Engineer: The target is a CBS domain-containing protein from Gammaproteobacteria: MRPVTAVPESKRLNVLLREFRQNRNHMAIVIDEYGGIAGLITIEDVLEEIVGEIEDETDVEEGQLIRPVNDSSFLVEALTPIEDFNAFFGTRFSDEEFDTIGGLVINAFGQLPTRNQSIRLDQFQFKVVHADERRLTRLRVTTGAADASN

The starting design is a 91-residue minibinder: SPPPPSKRDIRIAREYLLGFIEIFREVYKYGTDLEEEFRRHYRRALRESHPAYHDDYRRILRHFLEYMRTKSLDAAIDIIEAFIDFKDKLQ

Computed backbone of the complex, before any changes:
């Protein structure tokens, strides 16, 4: 078993990464201001923190509601009209009860979801990228098939 | 020389950065071979982003390819540091 690196909660991410490199560890114990163990932090936790900081700073330019992340994965604003989602992905989700893809997804969850929750609808996986206390704002949509556009 | 990046240029760059991070997370977590997908994302980033960010994208690609070759902790930390440096530039 490798020795576990211990770091204070306030340690900056770049300093933490330097310590991971020096100690050849993929994790560290987080220590609170009283010297007690507050938790563990891993490389994946660092990545999640970076993503959260970028998402907190990102404003969506109106009119660009569906953005490719890669060939099979897209960032989709929850306020995207279902009609626009259907046109982009070649789907036929009903817009009779809800105007937006976010509303449809919240209904599928049965409640307002939190970040990193996911649900499958047809061939698509919808992962919550951002939701605040009142609303879902951004989704990551993953499909096994390329869209039919172009 | 080109004009400095606009607010819109910064938003586009943040979205491309998110895309690079999400591909790397999947590769790191599951070992999925997404090298060609990363390269396509890189090519799109070069076409669609302000030229001021091209060196940042090149650094990200270089470290990703090194990670794909080695799967080393050093290479993983190198790409994550590139993500942080670029994120900080986009503040």
């Amino acid at each position: 078993m490798r020795p576990v690196t211990a770091v204070p909660e306030s340690k900056r991410l770049n300093v933490l990464l330097r310590e991971f490199r020096q100690n050849r560890n993929h994790m560290a114990i987080v220590i609170d201001e009283y010297g007690g163990i507050a938790g563990l932090i891993t490389i994946e936790d660092v990545l999640e923190e970076i993503v959260g900081e970028i998402e907190d700073e990102t404003d969506v330019e109106e009119g660009q509601l569906i953005r490719p992340v890669n060939d099979s994965s897209f960032l989709v604003e929850a306020l995207t009209p279902i009609e626009d989602f259907n046109a982009f992905f070649g789907t036929r989700f009903s817009d009779e009860e809800f105007d937006t893809i976010g509303g449809l997804v919240i209904n599928a969850f049965g409640q307002l979801p939190t970040r990193n929750q996911s649900i499958r609808l047809d061939q698509f996986q919808f992962k919550v990228v951002h939701a605040d206390e009142r609303r879902l704002t951004r989704l990551r949509v993953t499909t096994g098939a390329a869209d039919a556009s172009n | 020389s080109p004009p400095p990046p606009s607010k819109r240029d910064i938003r586009i760059a943040r979205e491309y950065l998110l895309g690079f991070i999400e591909i790397f997370r999947e590769v790191y977590k599951y070992g999925t071979d997404l090298e060609e997908e990363f390269r396509r994302h890189y090519r799109r980033a070069l076409r669609e982003s302000h030229p001021a960010y091209h060196d940042d994208y090149r650094r990200i690609l270089r470290h990703f390819l090194e990670y794909m070759r080695t799967k080393s902790l050093d290479a993983a930390i190198d790409i994550i540091e590139a993500f942080i440096d670029f994120k900080d530039k986009l503040q």

Where do they meet?

Analyst: Binder helices 1 and 4 cover a hydrophobic patch formed by the target's L17, F20, I43, L47, I50, V51 and I54. Salt bridges surround it: binder D74, D78 and E81 pair with target R21, and R40 and R44 of binder helix 2 pair with target D71. All structures and outcomes here are computed, so they are plausible but unconfirmed by measurement.

Engineer: We compare each candidate with the parent, the best design so far. What does H41W do?

Analyst: The modelled interaction is essentially unchanged. On binder helix 2, H41 only grazes target V69, and the larger tryptophan finds no lasting partner. The parent stays.

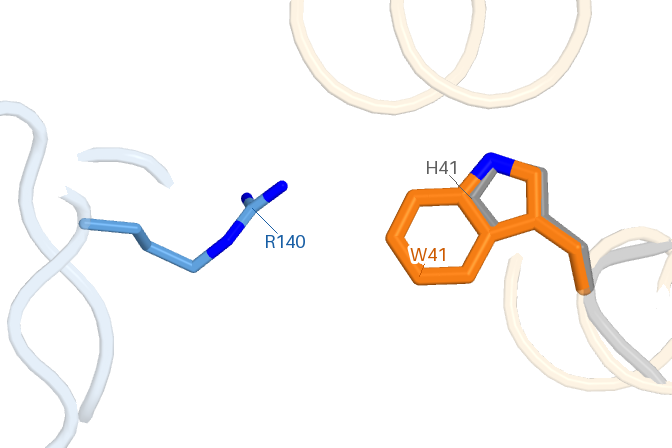
H41W near target R140, with the old binder overlaid on the new pose, the old side chain gray, the new one orange and target residues blue. Only one of the repeated predictions is pictured each time, with dashes for its possible hydrogen bonds; the description keeps to bonds found in a majority of the models.

Engineer: And K7R+I84L?

Analyst: No gain or loss is predicted, so neither edit is kept. Neither lysine nor arginine at binder position 7 engages the target. On helix 4, L84 keeps the isoleucine's contact with target I50 and adds L13 and N14, with no evident benefit.

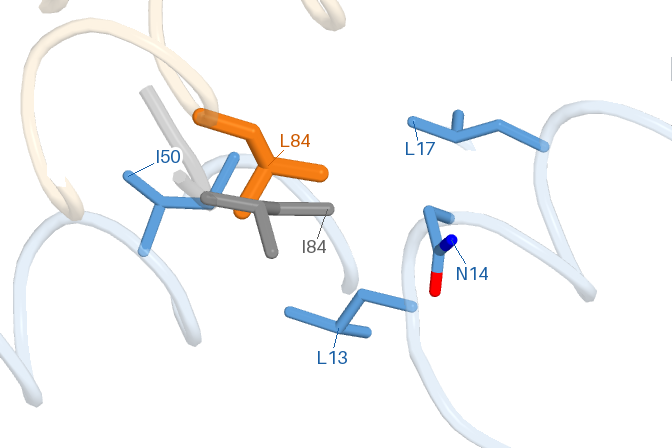
I84L with target L13, N14, L17 and I50.

Engineer: How does E22M fare?

Analyst: It comes out level with the parent, which remains. On binder helix 1, E22 forms a salt bridge with target R140, whereas methionine simply lies against that arginine. This suggests packing can stand in for the charge pair.

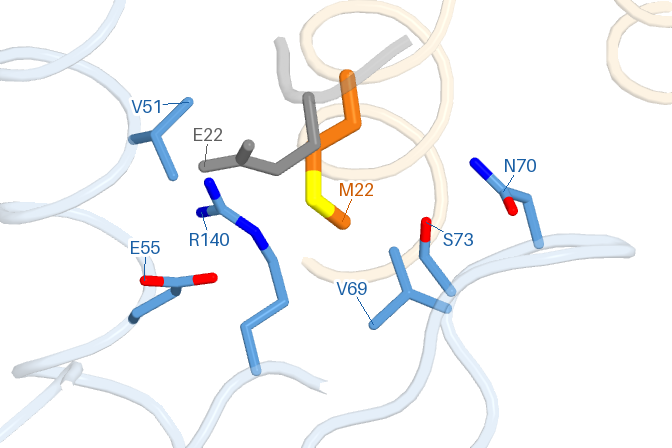
E22M with target V51, E55, V69, N70, S73 and R140.

Engineer: What about I84L+K87L?

Analyst: The prediction hardly moves, and the edits are dropped. Binder L84 reaches target L13 as well as I50. L87 still touches target E53 and I54, but gives up the lysine's I50 contact and its salt bridge to E53. Gains and losses may offset each other.

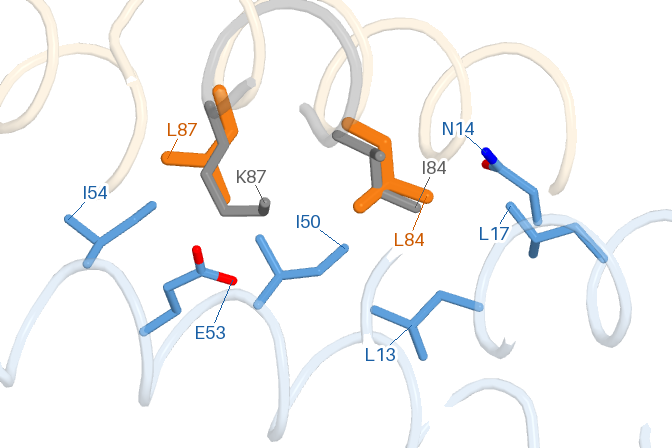
I84L+K87L with target L13, N14, L17, I50, E53 and I54.

Engineer: What happens with E15W+E37N?

Analyst: Modelled binding stays about the same, and so does the parent. On binder helix 1, tryptophan rests against target R67, which E15 only brushes. On helix 2, N37 loses the glutamate's marginal contacts with target N70, D71 and S72.

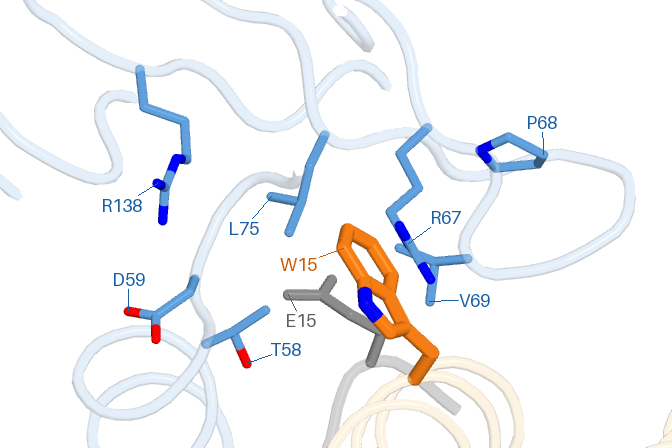
E15W with target T58, D59, R67, P68, V69 and L75.

Engineer: How about E22L+R25K+M68R?

Analyst: That is a predicted gain, and it becomes the parent. Binder L22 trades the salt bridge to target R140 for packing against both R140 and V51. K25 keeps the arginine's contact with target L47 and its salt bridge to E48. Position 68, on helix 3, has no stable target contact either way. Leucine extending the hydrophobic contact is a plausible cause, but the three edits cannot be separated.

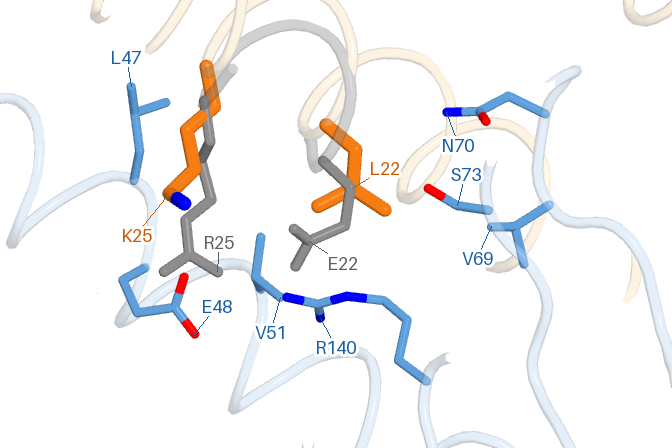
E22L+R25K with target L47, E48, V51, V69, N70, S73 and R140.

Engineer: What does E15I do on that parent?

Analyst: The modelled interaction gets stronger, so I15 is carried forward. In this parent, binder E15 forms a salt bridge with target R67. Isoleucine instead sits against target T58, and binder R11 gains contact with D59. A compact hydrophobic side chain may seat this end of helix 1 better against the target loop. The bulkier tryptophan brings no such gain, though it comes with another edit and a different parent.

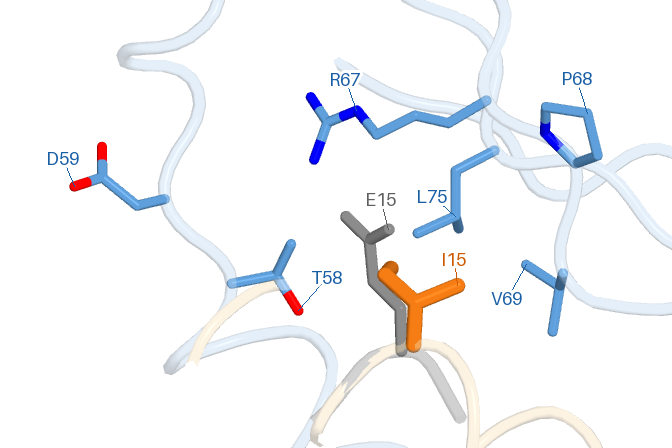
E15I with target T58, D59, R67, P68, V69 and L75.

Engineer: And R14S+K25M?

Analyst: They make no real difference to the prediction and are not kept. Binder S14 touches target T58 in place of the arginine's salt bridge to E57. M25 lies against target L47 and E48, losing the E48 salt bridge but also removing a positive charge near target K127 and R140. Less repulsion may make up for less attraction.

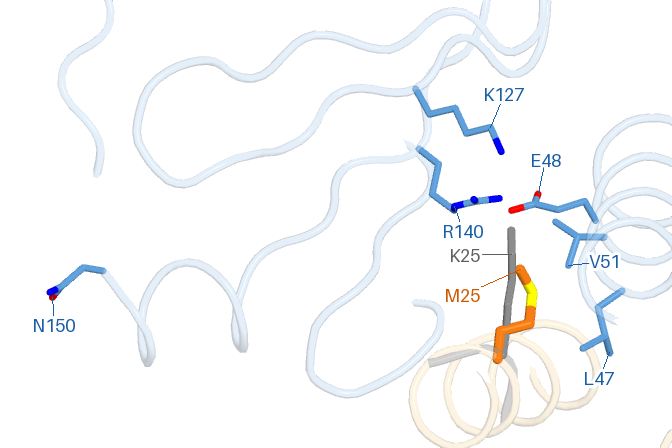
K25M with target L47, E48, V51, K127, R140 and N150.

Engineer: What comes of F24Y+K29E+L73N?

Analyst: A predicted tie, which leaves the parent in place. Binder positions 24 and 29 keep their respective contacts with target L47 and E44. On helix 4, L73 touches target R24, N25, H26 and I43, while asparagine retains only H26 and forms a hydrogen bond to it. This edge seems to tolerate a polar residue.

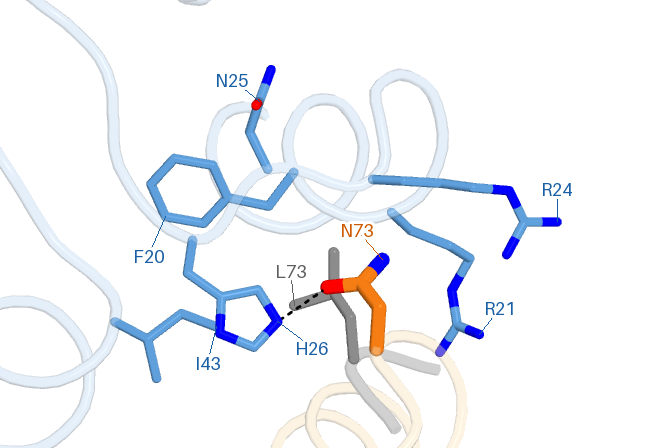
L73N with target F20, R21, R24, N25, H26 and I43.

Engineer: What about Y28F alone?

Analyst: The modelled interaction holds steady, and the parent keeps its tyrosine. Either ring at this helix 1 position lies against target I43 and E44, so the hydroxyl appears dispensable.

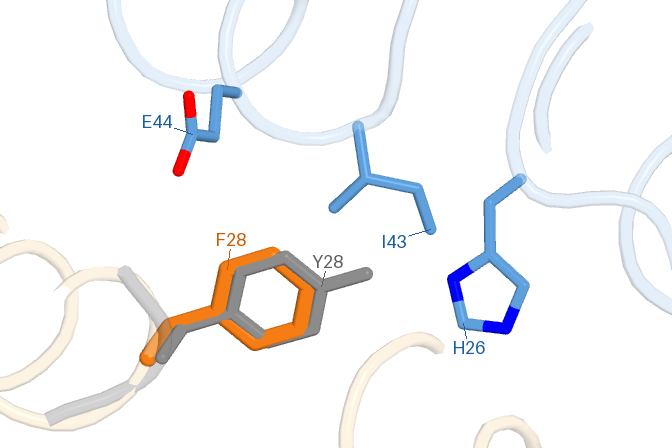
Y28F with target H26, I43 and E44.

Engineer: How does G19E+K25L+Y30N do?

Analyst: It brings a large predicted loss and is discarded. Binder G19, on helix 1, makes a backbone hydrogen bond to target N70, whereas glutamate forms a salt bridge with R140. L25 touches target E44 and L47 without the E48 salt bridge, and position 30 has no firm contact before or after. The binder shifts, and its R11 loses target D59 and E61. Crowding at position 19 could be responsible, but this candidate does not isolate it.

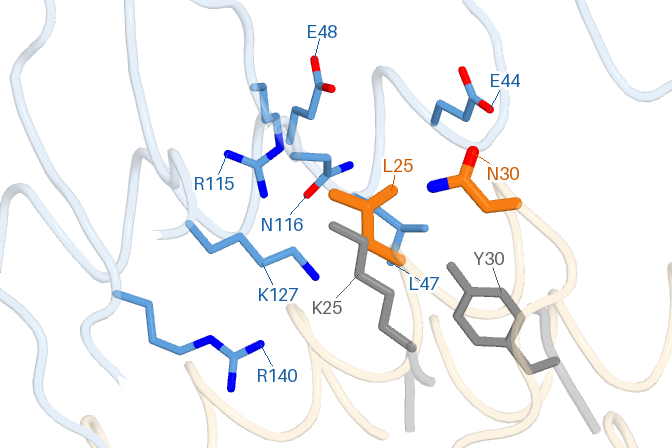
K25L+Y30N with target E44, L47, E48, R115, N116, K127 and R140.

Engineer: And K25V+Y28F+L73I?

Analyst: The predicted result matches the parent, which stands. Binder V25 keeps target L47 while shedding both the E48 salt bridge and the nearby repulsion. F28 adds target H26, and I73 loses target I43. As with methionine, position 25 seems able to do without a charge.

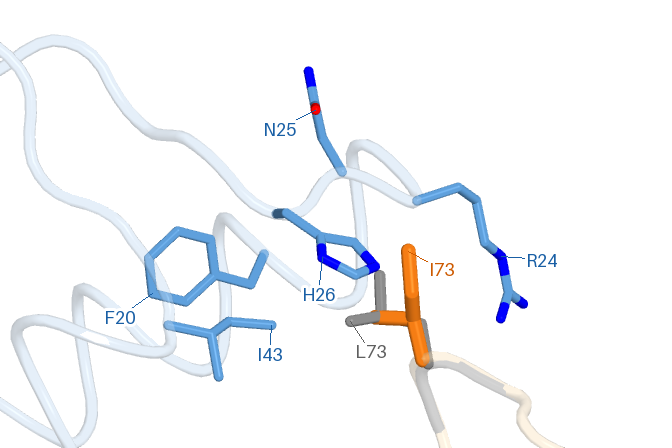
L73I with target F20, R24, N25, H26 and I43.

Engineer: What is the effect of I21T+H41Q?

Analyst: The modelled interaction strengthens, making this the new parent. On binder helix 1, the smaller T21 keeps the isoleucine's contact with target V51. Q41 still touches target N70, as H41 does in the parent, and adds a hydrogen bond to the V69 backbone. Binder L18 also gains target I54 and L75, and Y28 gains L47. The flexible amide may anchor helix 2, or threonine may let helix 1 settle; neither edit appears alone.

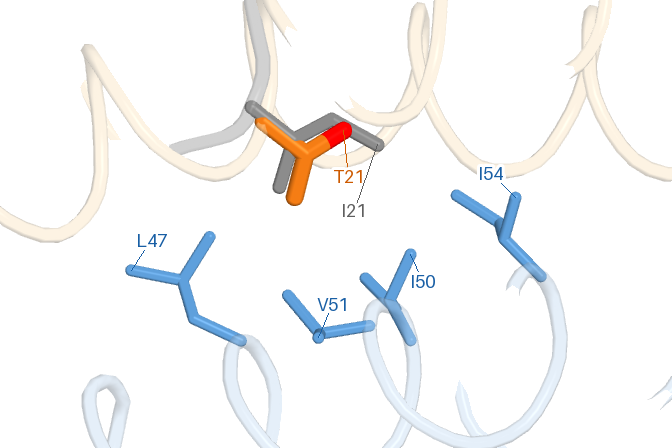
I21T with target L47, I50, V51 and I54.

Engineer: What about E26R+R40M?

Analyst: The pair gives a predicted loss and is set aside. Binder E26 only skims target A146, while arginine there forms a hydrogen bond to S72. M40 cannot make the arginine's salt bridge to target D71 and scarcely reaches it. Losing that charge pair is a reasonable explanation, though either edit could contribute.

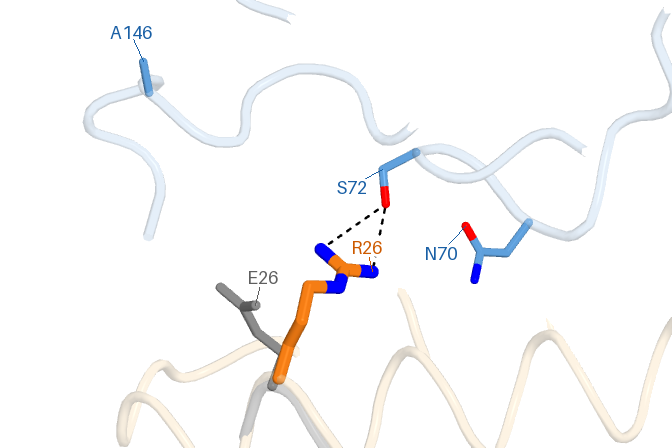
E26R with target N70, S72 and A146.

Engineer: And R8L+F24M?

Analyst: The modelled interaction gets weaker, so the parent is retained. Near the start of binder helix 1, leucine replaces the R8 salt bridge to target E61 with a faint contact. M24 still meets target L47, though a flexible chain may cover it less well than a ring. The cost could come from either.

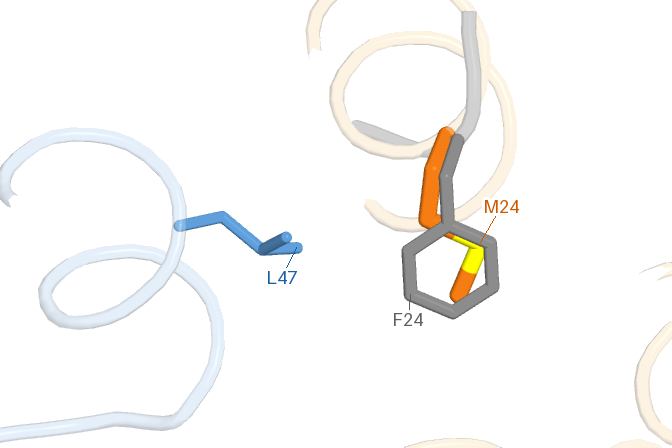
F24M with target L47.

Engineer: What does G19T do?

Analyst: It weakens the modelled interaction sharply and is not kept. Threonine touches target N70 and forms a hydrogen bond to the V69 backbone, but the glycine's backbone bond to N70 is gone. Binder L18, I23 and K29 also lose target L75, N70 and E44, respectively. With glutamate also appearing in a large loss, the likely reading is that helix 1 passes too close to the target here to fit a side chain comfortably.

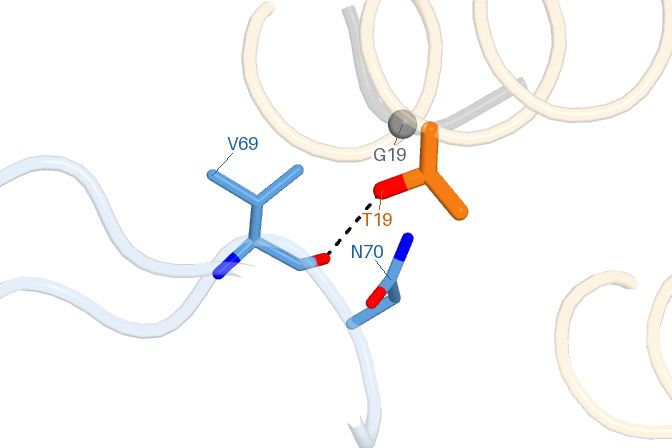
G19T with target V69 and N70.

Engineer: Which design is best overall?

Analyst: The one carrying E15I+I21T+E22L+R25K+H41Q+M68R, a large predicted gain over the start, with a confidently modelled interface: SPPPPSKRDIRIARIYLLGFTLIFKEVYKYGTDLEEEFRRQYRRALRESHPAYHDDYRRILRHFLEYRRTKSLDAAIDIIEAFIDFKDKLQ

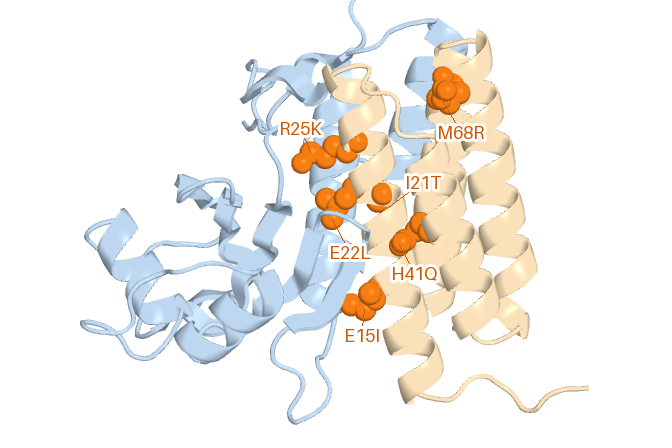
The whole final complex, with the target pale blue, the binder pale orange and side chains that differ from the start as orange spheres.

Engineer: So what does this target want from a binder?

Analyst: The predictions favor hydrophobic cover over its helical patch, supplied by binder L17, L18, L22, F24 and Y28 on helix 1 and I77, I80, F83 and I84 on helix 4. They favor isoleucine at binder position 15 beside target T58, and glycine at 19 against target N70. The smaller T21 and the hydrogen-bonding Q41 are favored as a pair.

Around that core, the best model keeps complementary charges: binder D74, D78 and E81 facing target R21, R40 and R44 facing target D71, and R8 facing target E61. Binder positions 25 and 73 look more forgiving, and position 28 takes either tyrosine or phenylalanine.

Above all, the predictions argue against adding a side chain at binder position 19. They also caution against removing R8, R40 or the ring at 24, although each of those losses involves a second edit. Tryptophan at 15 or 41 offers no predicted advantage.